User: The target is the ribonuclease VapC from Microbacteriaceae, or possibly one domain of it. Its site spans helices and neighbouring loops.

Target sequence: MIVLDASVMIAVLDSADAHSGAARELLRSHAADRLVAHRINVAEVLVQPVRAQRAAQASATLAHLGIEYDDEPDHPLVLAELRANTGLPMPDCCVLHLAIRERAAIASFDERLVRAARGLGLQIAGN

Starting minibinder: GRRRRRRRDRRGDRRESRRERELEEEIRRAKRLNALLMDEIFDFMQEMNDGDDDDDGDSEEKEKELKELVELYQDSRKDIREMVEELREMRDR

Folding the sequences together gives this model.
């Protein structure tokens, strides 16, 4: 199982993104893995498509590529501890929470998130 | 596992090793096909973004083609996952 953050999903949806090629390669090299995203990170990614009236297409694209949405509730204390210990924005703490719960690797192009994940003993996919 | 099992395992080991190599080759072929299918999905998405044309007749046919492509891609991922798990089980005993 690989947990994707917003940066990876943005790069998947936008061929002009600087990480578009790296995101495609990430998906290609993990054909045997479940790809999962936290619902808050998916919501974050879909804001621009909603503004552009393309949310249905963007959501469908993520699903077509085999990205699954996590439906499990978060533990508020775990999120609070992650935020207090890492200083990351709450959506990034949701990525960490999901990866810890599932014992999953994280895929991200965000250097702050990658650094925090490694400090917590999590594996990074594609790096 | 006793000495008698080792002698019987020698014949089983040769057949299991051949099955293992055949499974590894099938996984490699399946991964190459999966990558081609994924690239086609990306190309399809890029064509939809570059084309601002609201051609309704083409839209229905394109959606059917995309659905078929997605089904092949998803089935390929499932097949690869199953084969990789089978290979792992063979190696773990």
């Amino acid at each position: 199982m690989i947990v994707l953050d917003a940066s990876v999903m943005i790069a998947v949806l936008d061929s002009a993104d600087a990480h578009s090629g790296a995101a495609r390669e990430l998906l290609r090299s993990h054909a045997a893995d479940r790809l999962v995203a936290h619902r808050i990170n998916v919501a974050e990614v879909l804001v621009q498509p909603v503004r552009a009236q393309r949310a249905a297409q963007a959501s469908a694209t993520l699903a077509h590529l085999g990205i699954e949405y996590d439906d499990e509730p978060d533990h508020p204390l775990v999120l609070a501890e992650l935020r207090a210990n890492t200083g990351l924005p709450m959506p990034d703490c949701c990525v960490l929470h999901l990866a810890i719960r599932e014992r999953a690797a994280i895929a991200s192009f965000d250097e702050r998130l990658v650094r925090a994940a490694r400090g917590l003993g999590l594996q990074i996919a594609g790096n | 596992g006793r000495r008698r099992r080792r002698r019987r395992d020698r014949r089983g080991d040769r057949r299991e090793s051949r099955r293992e190599r055949e499974l590894e080759e099938e996984i490699r072929r399946a991964k190459r096909l999966n990558a081609l299918l994924m690239d086609e999905i990306f190309d399809f998405m890029q064509e939809m973004n570059d084309g601002d044309d609201d051609d309704d007749g083409d839209s229905e046919e394109k959606e059917k083609e995309l659905k078929e492509l997605v089904e092949l891609y998803q089935d390929s991922r499932k097949d690869i996952r199953e084969m990789v798990e089978e290979l792992r089980e063979m190696r773990d005993r």

How do they meet?

Expert: Every structure and binding effect described here is computed, not measured. On the binder's first helix, Met38 and Phe42 lie against a target patch that includes Val12, Arg24, Leu27 and Leu65, while Asp39 forms a salt bridge with target Arg28. On its second helix, Tyr73, Gln74 and Arg77 hydrogen-bond to the target's backbone.

User: Each step changes the running best, initially this binder. Does Phe42→His/Met48→Val/Tyr73→Leu lose or gain predicted affinity?

Expert: It loses a great deal, and no reliable binding pose emerges. Phe42 and Tyr73 both cover target Leu65 in the starting design. A more polar ring and a smaller side chain may leave it poorly buried, though the changes cannot be separated.

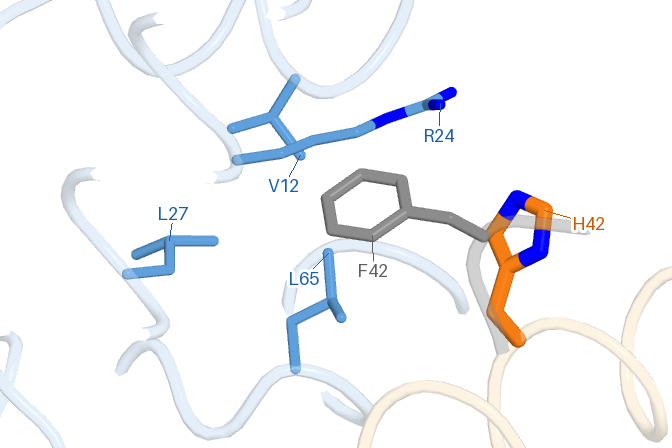
Phe42→His near target Val12, Arg24 and Leu65, with the old side chain gray, the new one orange and target residues blue. Throughout, dashed lines are the polar contacts of just the one model drawn; only those that persist from model to model count as bonds in the text.

User: Is Val70→Ser/Gln74→His predicted to bind less well than the running best?

Expert: No, about as well, so it is not kept. Ser70 adds a hydrogen bond to target His64, but His74 loses glutamine's bonds to the backbone of target Ala63 and His64. The effects may cancel.

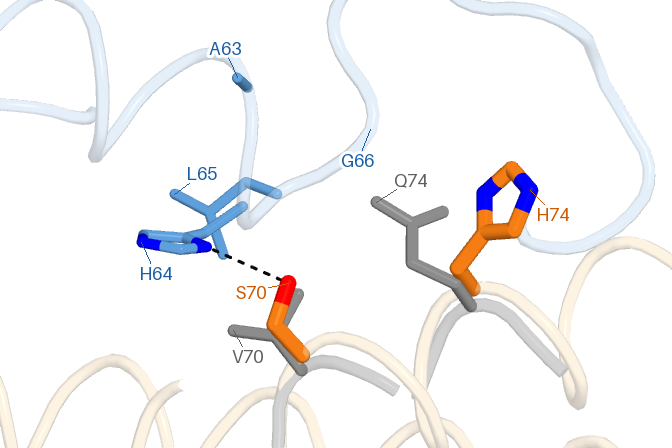
Val70→Ser/Gln74→His near target Ala63 and His64.

User: After Ala35→Ser/Gln74→His, is modelled binding more or less avid?

Expert: More avid, it seems, making this the running best. Ser35 keeps alanine's contact with target Arg28 and adds a hydrogen bond. Here His74 preserves the backbone bonds and also rests against target His64. Either change could contribute.

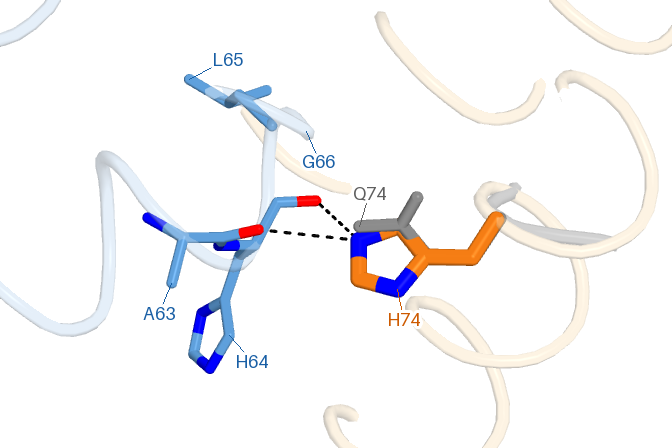
Gln74→His near target Ala63 and His64.

User: Where does Phe42→Asn/Asn49→Ser/Ile80→Ala land relative to the running best?

Expert: Far below it in the prediction, with no dependable pose. Shrinking Phe42 and Ile80 plausibly strips hydrophobic contact from two target patches, around Leu65 and at Ala31 and Ala32.

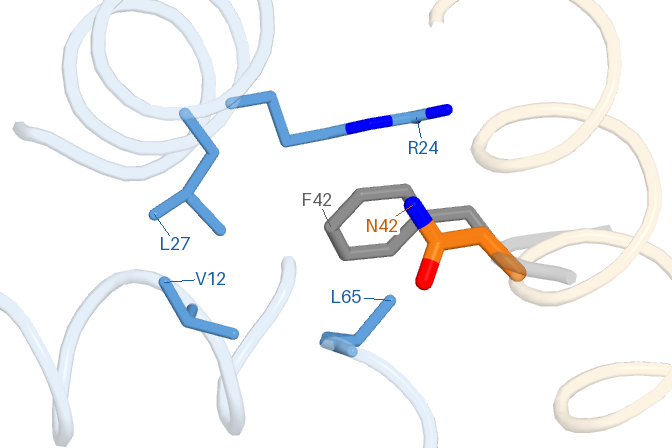
Phe42→Asn near target Val12, Arg24 and Leu65.

User: Would Asn34→Ser/Asp55→Ser/Lys67→Ala strengthen the predicted grip?

Expert: No, it stays roughly where it was, and the changes are dropped. Binder position 34 only grazes target Ala31 either way, and the others make no lasting contact. Tyr73 loses its hydrogen bond to target Leu65, suggesting that this bond can be spared here.

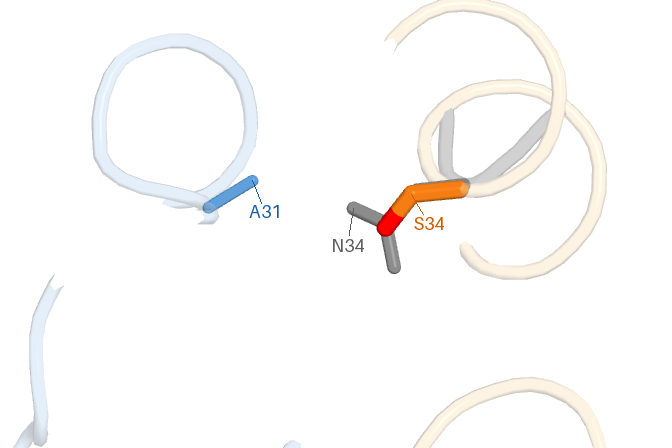
Asn34→Ser near target Ala31.

User: Were the binder to carry Lys31→Tyr/Ser76→Thr/Ile80→Leu, how would it fare?

Expert: Likely better, by the prediction, and all three carry forward. Unlike lysine, Tyr31 settles against target Ala31, as binder Asn34 now does. Leu80 keeps isoleucine's contacts with target Ala31 and Ala32, while Thr76 stays off the interface. Fuller coverage of these small nonpolar residues may explain the gain.

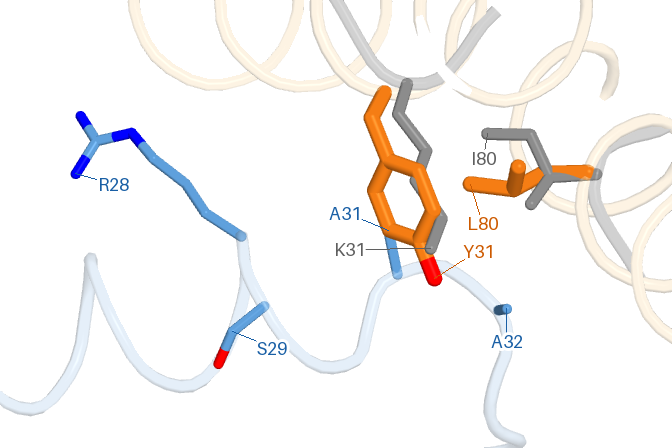
Lys31→Tyr/Ile80→Leu near target Ala31 and Ala32.

User: Does Leu66→Ile/Arg77→Val lose or gain predicted affinity?

Expert: It loses affinity. Valine's short, nonpolar side chain cannot reproduce Arg77's hydrogen bonds to the backbone of target Ala31 and Asp33. Binder Arg81 picks up a bond to that Asp33, apparently without making up the loss. Position 66 remains marginal.

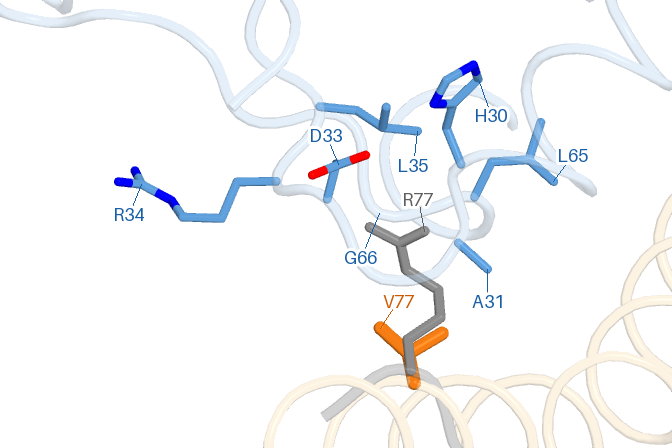
Arg77→Val near target Ala31 and Asp33.

User: Is Tyr31→Asn/Asp39→Glu/Arg81→Phe expected to bind less well than the running best?

Expert: Yes, far less well. Asn31 gives up most of tyrosine's contact with target Ala31, and Phe81 most of arginine's with target Ala32 and Arg34. Glu39 pairs with both target Arg24 and Arg28, so an added salt bridge guarantees nothing.

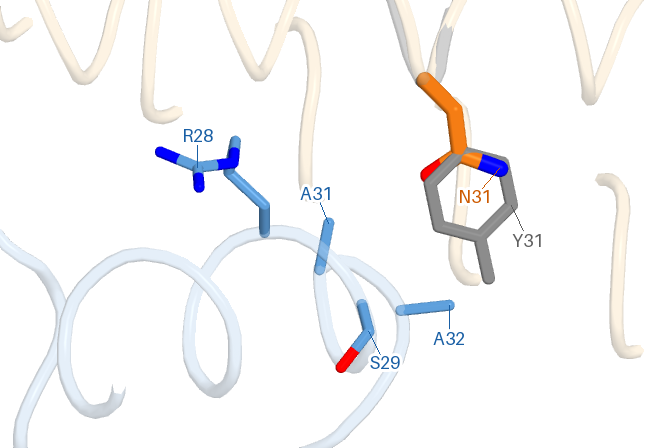
Tyr31→Asn near target Arg28 and Ala31.

User: After Leu66→Arg/Tyr73→Met/Leu80→Gln, is modelled binding more or less avid?

Expert: Much less avid, it seems, and the binder's placement becomes uncertain. Possible causes are losing the ring against target Leu65 and offering a polar amide to target Ala31 and Ala32.

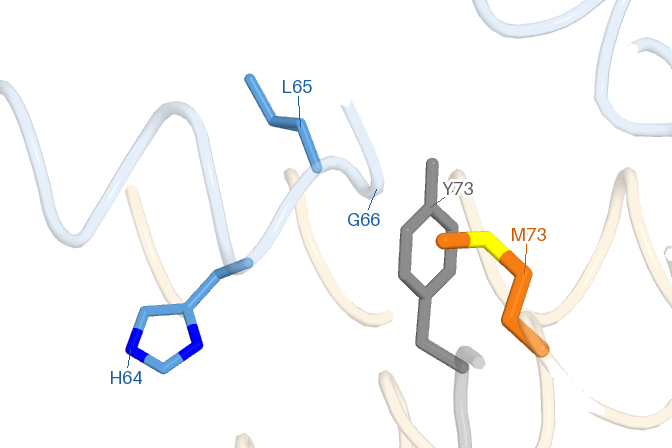
Tyr73→Met near target His64 and Leu65.

User: Where does Asp39→Arg/Val70→Thr/Arg77→Phe land?

Expert: Far below the running best, with no trustworthy predicted pose. Arg39 would put a positive charge beside positive target Arg28, and phenylalanine's ring cannot replace Arg77's hydrogen bonds. Both could hurt.

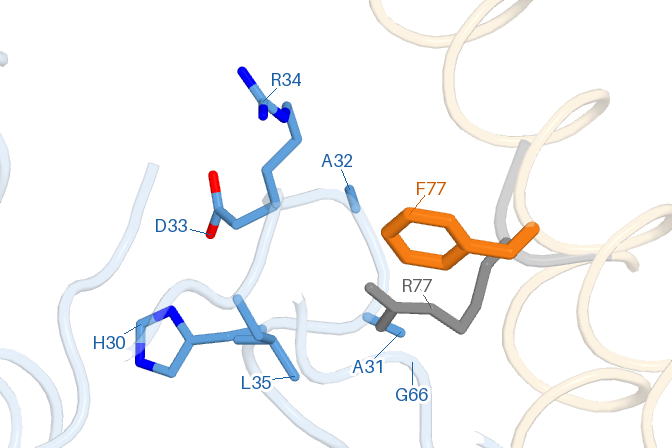
Arg77→Phe, overlaid on the earlier design's pose, near target Ala31 and Asp33.

User: Would Phe42→Tyr/Val70→Ile/Tyr73→Phe strengthen the predicted grip?

Expert: No, it weakens it. Tyr42 bonds to the backbone of target Val12 but leaves target Leu65. Phe73 still touches that leucine, without a hydroxyl to bond to its backbone. Ile70 stays on target His64, while binder His74 loses some contact. Even similar side chains may disturb this fit.

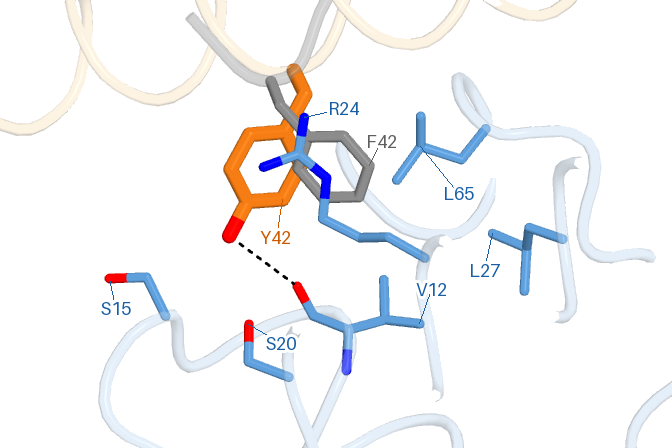
Phe42→Tyr near target Val12, Arg24 and Leu65.

User: Were the binder to carry Arg11→Tyr/Met38→Leu/Leu69→Thr, how would it fare?

Expert: Likely better, as computed, and it becomes the running best. Leu38 keeps target Leu27 and Arg28 but releases Arg24, and the other changes lie off the interface. Binder Ile41 now meets target Leu65, Met48 meets target Gln57, and Ser35 adds a backbone hydrogen bond with target Arg28, although Phe42 leaves target Val12. The helix may simply seat better.

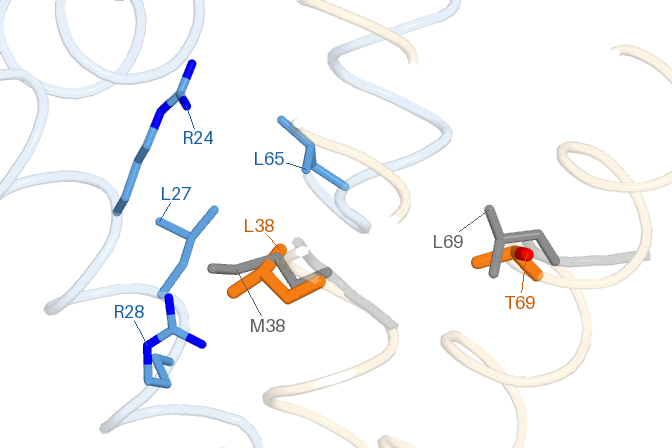
Met38→Leu/Leu69→Thr near target Arg24, Leu27 and Arg28.

User: Does Asn34→Leu/Asp39→Lys/Tyr73→Phe lose or gain predicted affinity?

Expert: It loses heavily. Leu34 still touches target Ala31, but Lys39 forfeits the salt bridge to target Arg28, and Phe73 the hydrogen bond to target Leu65. Charge reversal is a plausible cause, though it is not isolated.

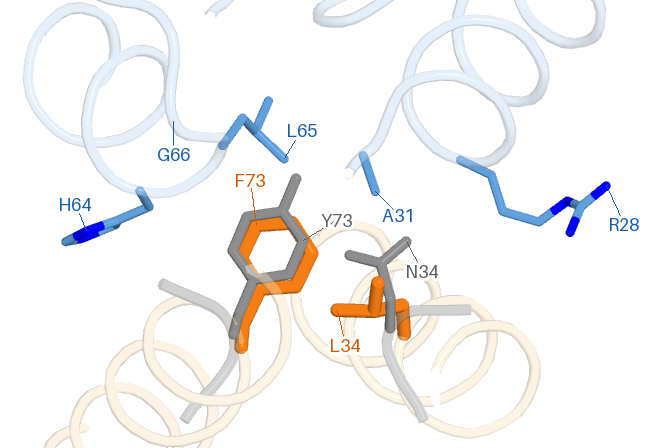
Asn34→Leu/Tyr73→Phe near target Ala31 and Leu65.

User: Is Phe42→Ile/Leu66→Val/Arg77→Phe predicted to bind less well than the running best?

Expert: Yes, far less well, with no convincing pose. Branched isoleucine may not span target Arg24 and Leu65 as the flat ring does, and Phe77 lacks arginine's donors for the backbone of target Asp33.

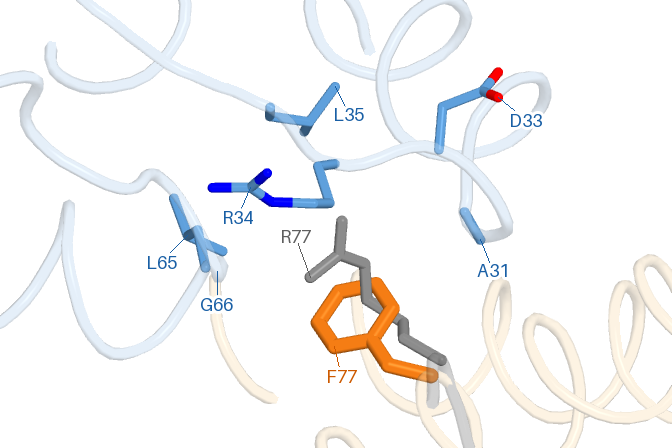
Arg77→Phe near target Ala31 and Asp33.

User: After Met48→Leu/Asp54→Ala/Met90→Leu, is modelled binding more or less avid?

Expert: Apparently neither, so the running best stands. Leu48 leans on target Gln57 as methionine does, and the other positions make no stable contact before or after.

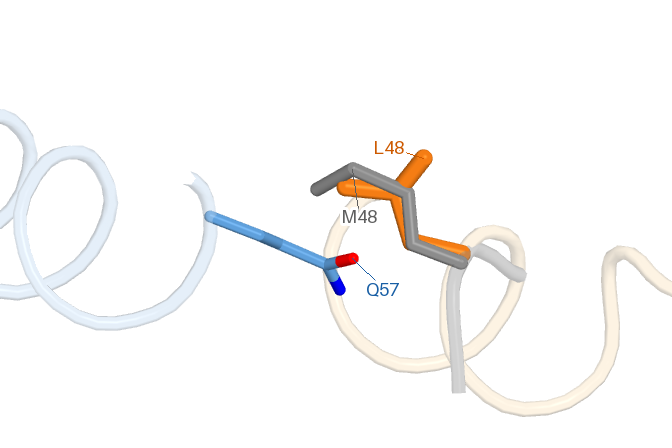
Met48→Leu near target Gln57.

User: Where does Gln46→Tyr/Asn49→Gln/Leu80→Glu land?

Expert: Below the running best in predicted binding. Tyr46 trades a hydrogen bond with target Ser15 for packing, while Gln49 gains one to the backbone of target Leu13. Glu80 keeps target Ala32 but loses Ala31, perhaps because a carboxylate suits this nonpolar patch poorly.

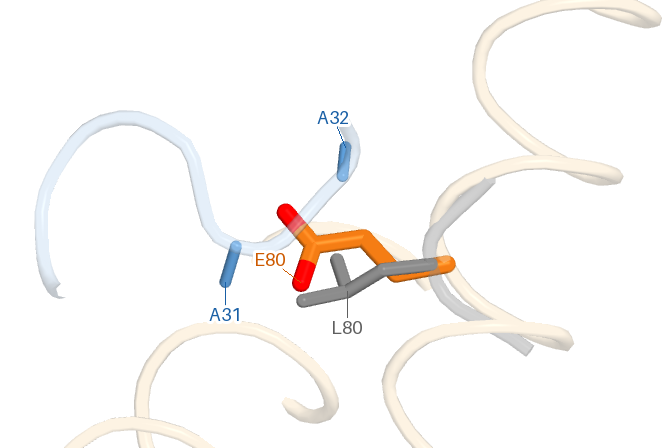
Leu80→Glu near target Ala31 and Ala32.

User: Would Tyr73→Ile/Leu80→Met/Arg81→Leu strengthen the predicted grip?

Expert: No, it weakens it greatly. Ile73 no longer reaches target Leu65, binder His74 loses its backbone bonds, and Leu81 misses target Arg34. Met80 keeps leucine's contacts, making it the less likely cause.

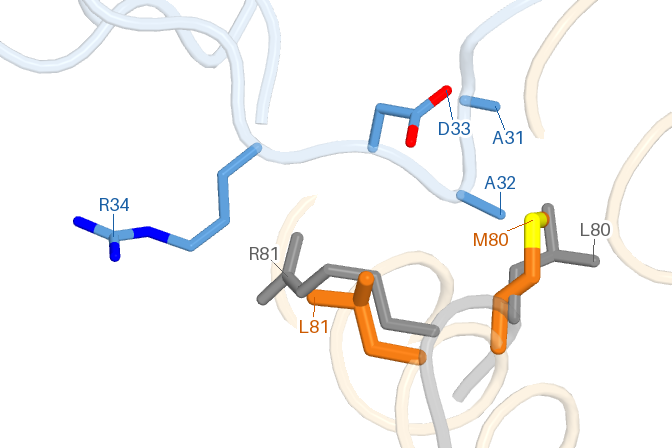
Leu80→Met/Arg81→Leu near target Ala31, Ala32 and Arg34.

User: Were the binder to carry Ile41→Glu/Met45→Ser/Arg77→Met, how would it fare?

Expert: Likely far worse, and the prediction cannot place it reliably. Glu41 would bring charge to target Leu65, Ser45 is probably too short for methionine's contacts with target Leu13 and Thr61, and Met77 cannot supply arginine's hydrogen bond.

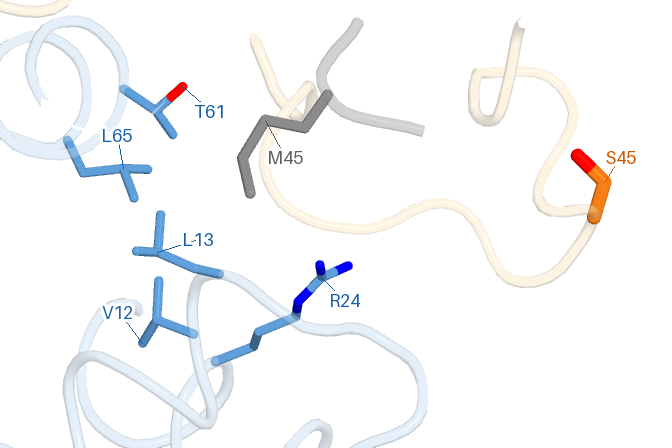
Met45→Ser, overlaid on the earlier design's pose, near target Leu13 and Thr61.

User: Does Ser35→Gly/Met48→Ala/Leu66→Tyr lose or gain predicted affinity?

Expert: Neither, and it is not adopted. Gly35 keeps only the backbone bond with target Arg28, and Ala48 hardly reaches target Gln57. Tyr66 gains packing and a hydrogen bond with target His64, which may compensate.

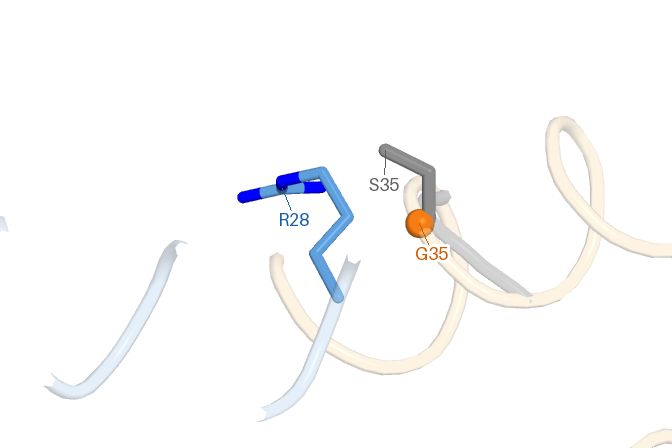
Ser35→Gly near target Arg28.

User: Which design is best overall?

Expert: The one carrying Arg11→Tyr/Lys31→Tyr/Ala35→Ser/Met38→Leu/Leu69→Thr/Gln74→His/Ser76→Thr/Ile80→Leu. It is predicted to bind far better than the start, with a confidently modelled interface.

Final sequence: GRRRRRRRDRYGDRRESRRERELEEEIRRAYRLNSLLLDEIFDFMQEMNDGDDDDDGDSEEKEKELKETVELYHDTRKDLREMVEELREMRDR

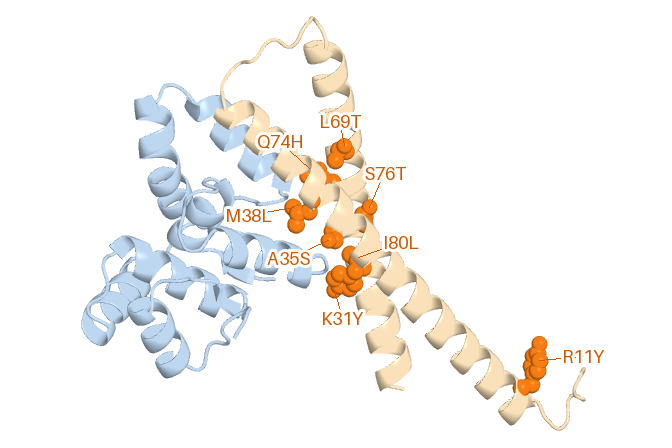
The final complex, with the target pale blue, the binder pale orange and side chains that differ from the start as orange spheres.

User: What does this target want from a binder?

Expert: Every step bundles changes, so single-position preferences are inferences. The predictions favor a hydrophobic centre: binder Phe42, Tyr73 and Ile41 around target Leu65, flanked by Leu38 on target Leu27 and Met45 on target Leu13 and Thr61. They also favor large, mostly nonpolar side chains over target Ala31 and Ala32, as binder Tyr31 and Leu80 provide.

Around these patches, they favor acidic Asp39 and a small residue at binder position 35 facing target Arg28. Binder His74 and Arg77 supply hydrogen bonds to the target's backbone, and the long Arg81 reaches target Arg34.

They argue against positive charge at binder position 39, replacing Phe42 or Tyr73, nonpolar substitutes for Arg77 or Arg81, and small or polar residues at 41, 45 and 80. Binder position 48, at the edge, looks more forgiving.